Nanobody design against a Vibrio N-acetyltransferase family protein

The target is an N-acetyltransferase family protein from Vibrio, possibly one domain of it. The site consists mainly of beta strands and their adjoining loops.

Target sequence: SLFSSTTKYQLYVATENGVLLGFACSQQYRAISAFDDTVEVTVYLAQEAKGKGLGSKLYTQLFSSIRAYGVHRVLSGVALPNDASVALHKRFGFREVGVFNEYAKKHGQYISSVWLEKAFNVESAL

Starting binder, a 122-residue nanobody: QVQLQESGGGLVQAGGSLRLSCAASGTIYEPEVMGWYRQAPGKERELVAGITSGGVTVYADSVKGRFTISRDNAKNTVYLQMNSLKPEDTAVYYCAVFLLPDPRSGIFPTYWGQGTQVTVSS

Predicted complex (target, then binder):
Amino acid sequence: SLFSSTTKYQLYVATENGVLLGFACSQQYRAISAFDDTVEVTVYLAQEAKGKGLGSKLYTQLFSSIRAYGVHRVLSGVALPNDASVALHKRFGFREVGVFNEYAKKHGQYISSVWLEKAFNVESAL
Amino acid sequence: QVQLQESGGGLVQAGGSLRLSCAASGTIYEPEVMGWYRQAPGKERELVAGITSGGVTVYADSVKGRFTISRDNAKNTVYLQMNSLKPEDTAVYYCAVFLLPDPRSGIFPTYWGQGTQVTVSS
């Protein structure tokens, strides 16, 4: 088993037969105290992990583990195109907020991202 | 084209320390997650420690409090400081990186180093 941090910032790594299959993490959105109750999350899967439901398992574990730490909103940026990741996020209650067009550059190519938001405060409202 | 170069393994007495390094080269992408795995004879490869580009870490229960992972994002290099070593830590240690995918291909590339032997004698 793996030991993760005891804060709202956690990393889960999936390995099978010595092969890295993917990860999910929660990270600080911005180093400004006004944003302390907002986290940014990321999930990535290796080619070998496709079609196995791993993204859902990683996010289930991640969201369960951060529930106790006062997280109010969860943000995720998904580089486009990536229909599978967008679909995964929507299944977990994220909704699209908007697209940043060509705001990053990798391999000499400009890359767009869609940004999604999940409300996380329902449990604290009892 | 990603190449991983590991260093820092060796033979050490129980209670001693070693520091492993792994530099990633040959890519213009910064690795999103870097980490260390180990494989002892007759056992499956297991995660020892991982770290994101933002500094979020995870450790195996067996090494918590004794090992520290860190990274230098400018150099794409990950380190594992191993203190209070035990014979049970004897294994081949592998560096692993997980890169952000190229959106055009949809491939989530992962890369492994060739491994470095750590042997802890009693």

Numbering is sequential along each chain and follows no antibody scheme. At the start, the binder's CDR1 meets target F23, K106 and H107, CDR2 lies around target L11, and CDR3 reaches target L20, Y44 and I111, with framework residues alongside. All structures are computer models, and binding effects are predicted from them rather than measured. Each design is compared with the parent, the best design so far.

With V58A, the predicted affinity for the target stays about where it was. In CDR2, alanine still touches target L11, as valine does, and also meets target F3, while binder R45 loses target G18. Valine's extra bulk appears dispensable, but the parent is kept.

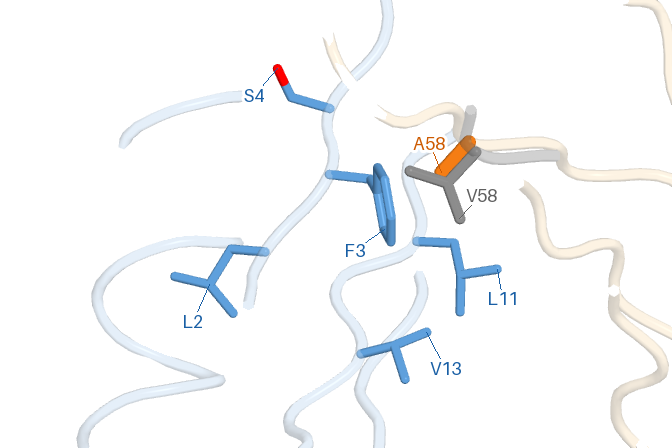
V58A near target F3, L11 and V13, with the old side chain gray, the new one orange and target residues blue. Only one of the repeated predictions is pictured each time, with dashes for its possible hydrogen bonds; some don't hold up in repeat predictions, and the text doesn't count them.

The binder is altered by I28Q+Y29K, and its modelled grip loosens. In CDR1, Q28 gives up a marginal contact with target H107. K29 keeps a hydrogen bond to H107 but loses the tyrosine's packing against target K106. A lysine beside K106 may be a poor substitute for an aromatic ring, though the two changes are not separated. Neither is kept.

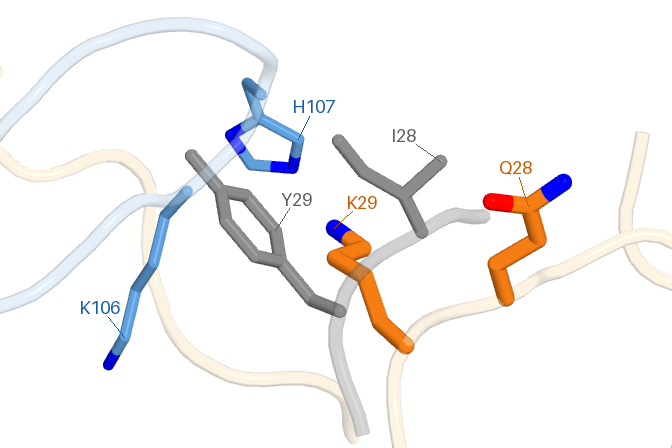
I28Q+Y29K beside target K106 and H107.

V33L+S105T is predicted to be affinity-enhancing. Position 33 in CDR1 rests on target F23 before and after, and neighbouring binder E32 gains target Y44. Position 105 in CDR3 has no lasting contact in either form. The longer leucine plausibly fits the hydrophobic surface better, although this pair alone cannot assign the credit. This design becomes the parent.

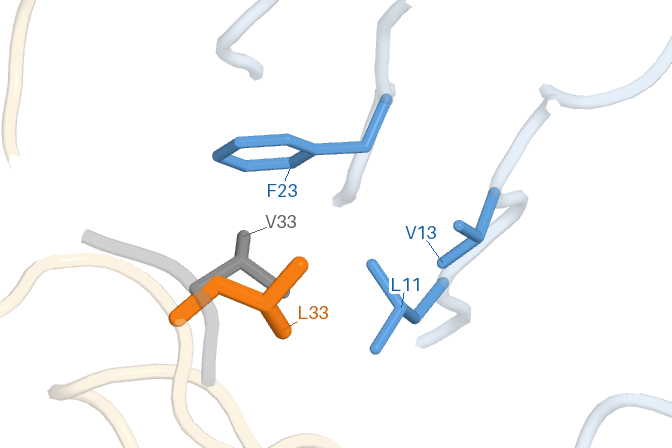
V33L with target L11, V13 and F23.

G50L+P103L is expected to be neutral for binding relative to the parent. In CDR2, L50 reaches target V13 where glycine only grazes target L11, but binder L47 loses V13. In CDR3, L103 drops the proline's faint contacts with target H107 and I111. Contacts seem to be traded with no net benefit, and the parent stays.

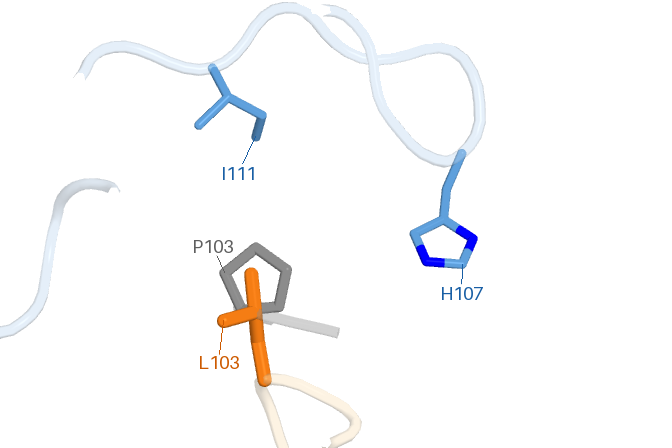
P103L near target H107 and I111.

With L33N+V56I, predicted affinity falls sharply. In the parent, L33 lies against target F23, and V56 in CDR2 nestles among target Y9, Q10, L11 and Q27. The variant cannot be placed reliably, so its contacts are unknown. A polar amide beside F23, crowding at binder position 56, or both could be responsible. The pair is dropped.

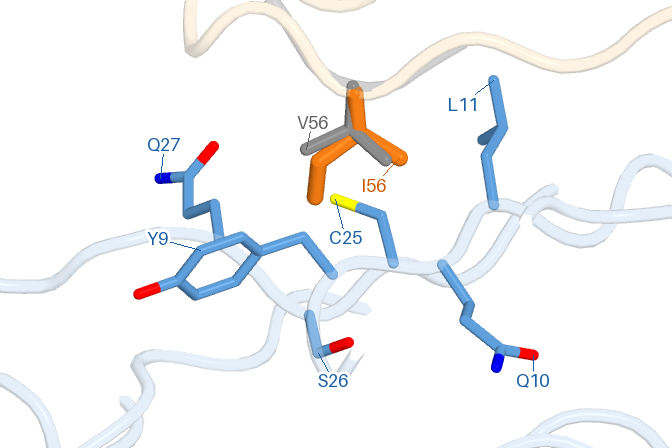
V56I laid onto the parent's pose, among target Y9, Q10, L11 and Q27.

Altering the binder by L33V+D102Y loosens its predicted grip. V33 still meets target F23, and Y102 in CDR3 meets target H107 as the aspartate does. Other contacts shift both ways and give no clear explanation. Undoing the earlier leucine may contribute, but the tyrosine could too. The parent is unchanged.

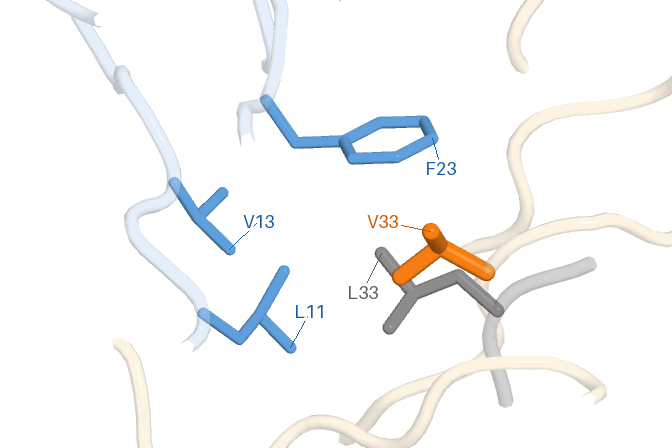
L33V beside target L11, V13 and F23.

L33I+F98L is computed to be affinity-reducing. I33 stays on target F23, while L98 in CDR3 keeps the phenylalanine's contact with target L20 and adds F23. Elsewhere, binder E32 loses target Y44 and binder F108 loses target L20. This design cannot show which change is costly, and it is set aside.

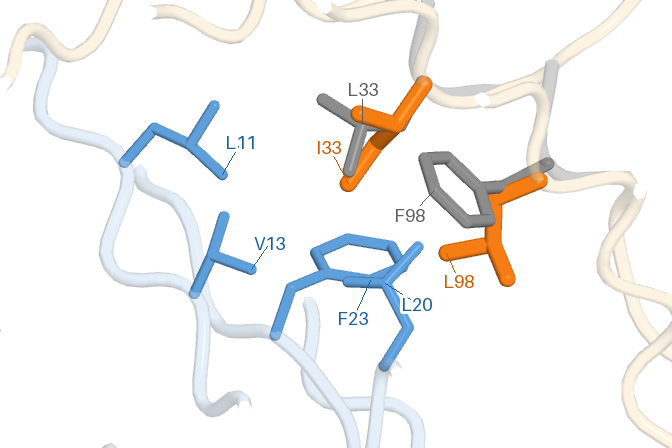
L33I+F98L with target L11, V13, L20 and F23.

Relative to the parent, L33V+V56L is predicted to be strongly detrimental to binding. No trustworthy arrangement emerges to compare with the parent's contacts at target F23 and around target L11. Valine at binder position 33 allows a defined interface in earlier designs, so suspicion falls on L56. Together with the V56I design, this suggests little room for a larger hydrophobic side chain there. The parent stays.

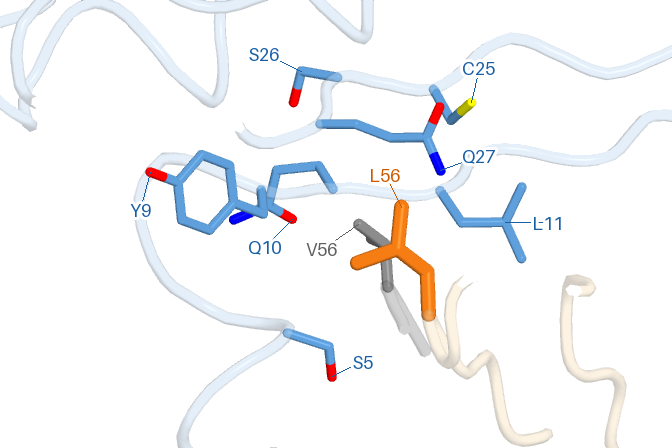
V56L among target Y9, Q10, L11 and Q27.

With G54N, computed affinity is essentially unchanged. This CDR2 glycine only brushes target Q27, whereas asparagine lies against it and forms a hydrogen bond. That bond may merely repay the cost of taking two amides out of water. The change is not carried forward.

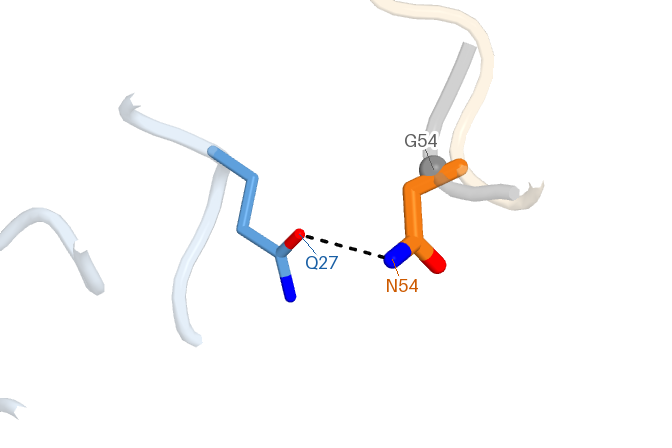
G54N next to target Q27.

The binder is altered by F108Q, and its modelled grip stays much as it was. In CDR3, the phenylalanine touches target L20, F23, Y44, L45 and A46. Glutamine keeps A46 and hydrogen-bonds to the backbone of L45 and A46. Polar bonds may offset the lost packing, or the ring may contribute little to begin with. The parent retains F108.

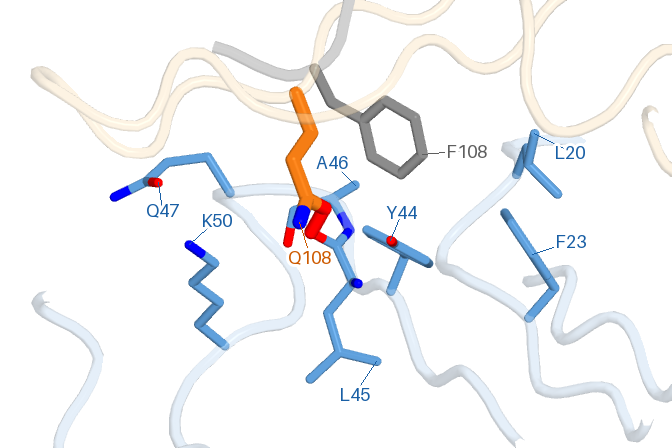
F108Q with target L20, F23, Y44, L45 and A46.

L33I alone is predicted to be affinity-reducing. Isoleucine still touches target F23, but binder E32 again loses target Y44. Like valine, isoleucine branches next to the backbone, and that shape seems to suit this spot less well than leucine's more distant branch. The change is dropped, and it could account for the result of L33I+F98L.

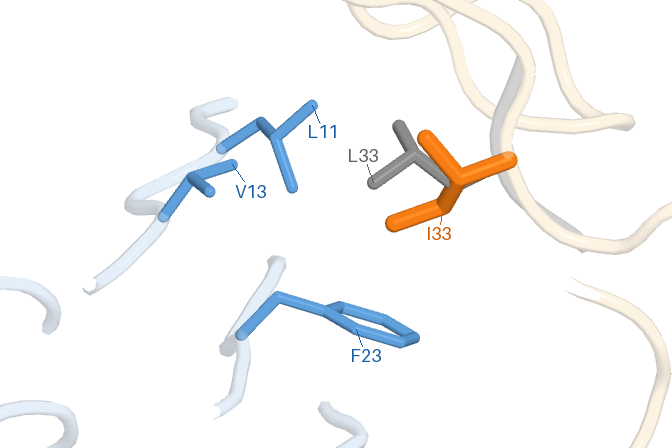
L33I near target L11, V13 and F23.

F98L alone is expected to benefit binding relative to the parent. Phenylalanine touches only target L20, while leucine spans L20 and F23. Binder L33 now also reaches target L11 and V13, although binder F108 leaves L20 and F23. Removing the rigid ring probably lets the two leucines settle together on the hydrophobic strands, a benefit masked earlier when L33I came with it. This design becomes the parent.

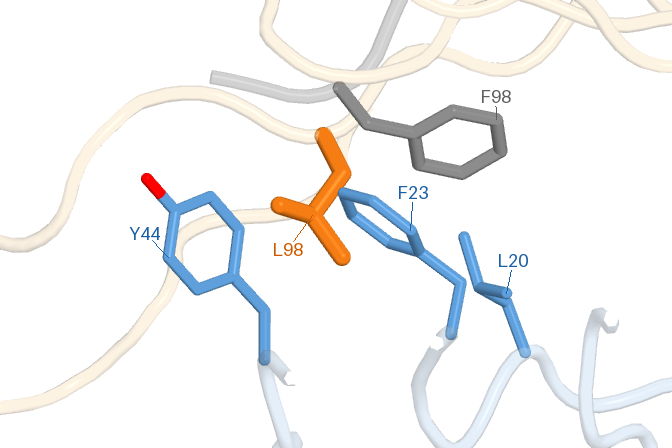
F98L beside target L20, F23 and Y44.

With V56N+L98N, predicted affinity falls. N56 hydrogen-bonds to the backbone of target Q10 and S26, but of the valine's packing partners it keeps only Y9. N98 holds target L20 and loses F23, and binder L33 withdraws from target L11 and V13. The new bonds apparently fail to make up for the lost nonpolar packing, though the cost cannot be divided between the changes. Both are discarded.

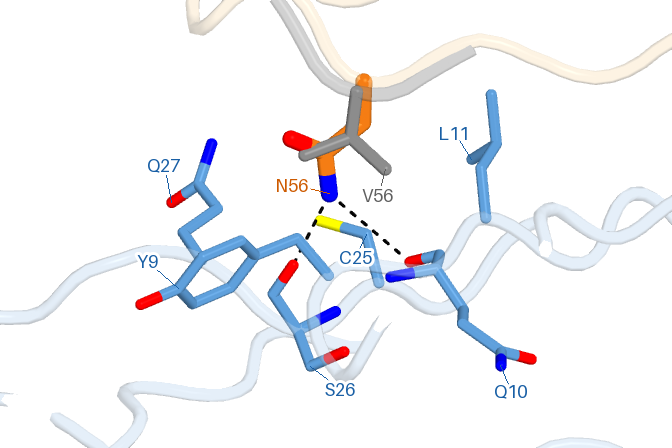
V56N among target Y9, Q10, L11 and S26.

Altering the binder by I107T+F108V tightens its predicted grip greatly. In CDR3, position 107 only skims target Q47 either way. F108 in this parent touches just target Y44, whereas V108 meets Y44 and L45, and framework W112 gains target V19 and L20. Smaller side chains may let this end of the loop sit closer, but neither change is tested alone. Both are carried forward.

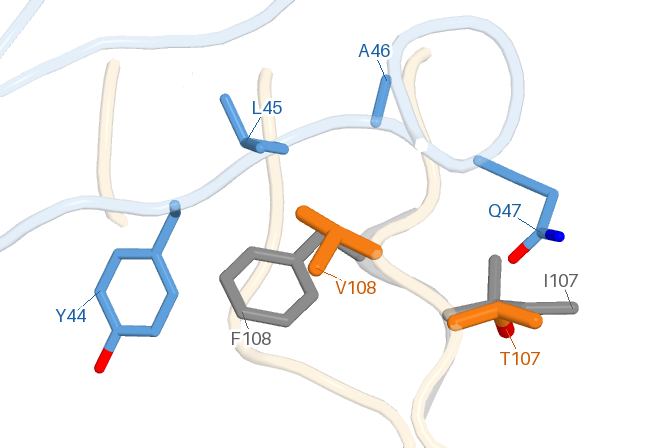
I107T+F108V with target Y44, L45, A46 and Q47.

V58N+P101I is computed to be affinity-neutral. N58 stays against target L11 and adds a hydrogen bond to its backbone, while I101 in CDR3 loses the proline's contact with target Y44. Binder P103 exchanges packing on target I111 for a backbone hydrogen bond to target N82, and binder L98 loses target L20. Gains and losses seem to cancel, so the parent stays.

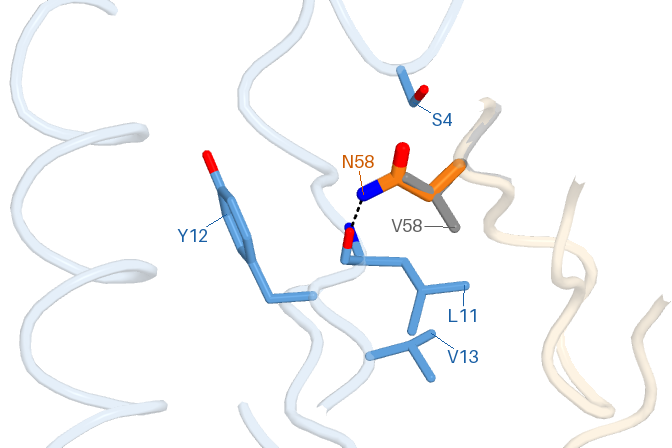
V58N near target S4, L11, Y12 and V13.

The best design overall carries V33L+F98L+S105T+I107T+F108V. It is predicted to bind far better than the starting nanobody, and its interface is modelled with confidence.

Final sequence: QVQLQESGGGLVQAGGSLRLSCAASGTIYEPELMGWYRQAPGKERELVAGITSGGVTVYADSVKGRFTISRDNAKNTVYLQMNSLKPEDTAVYYCAVLLLPDPRTGTVPTYWGQGTQVTVSS

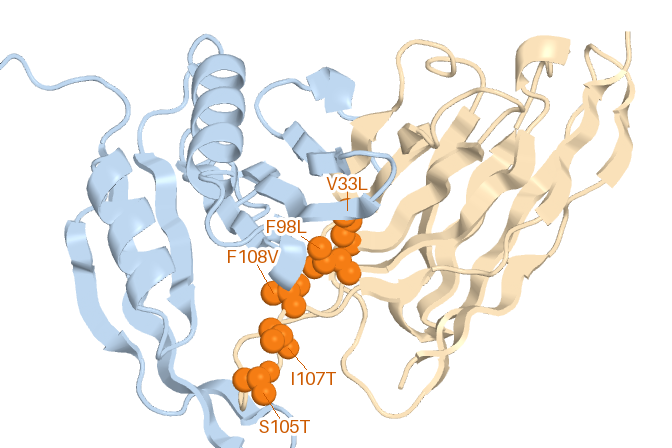
The final complex, with the target pale blue, the binder pale orange and side chains that differ from the start as orange spheres.

The predictions favor closely fitted aliphatic side chains over the target's hydrophobic patch of L11, V13, L20 and F23. On the binder, that means leucine at 33 and 98, with valine at 56 against target Y9, Q10, L11 and Q27. They also favor valine at 108, against target Y44 and L45, when paired with threonine at 107. Binder Y29 is worth keeping beside target K106 and H107, and framework Y37, R45, L47 and W112 complete the interface, though they are never varied.

The changes to avoid are isoleucine at binder position 33 and, on the evidence of paired changes, valine or asparagine there, larger side chains at 56, and asparagine at 56 and 98. Positions 54 and 58 tolerate the substitutions tried. Added hydrogen bonds bring no clear predicted gain in these designs, so shape and nonpolar fit appear to matter most.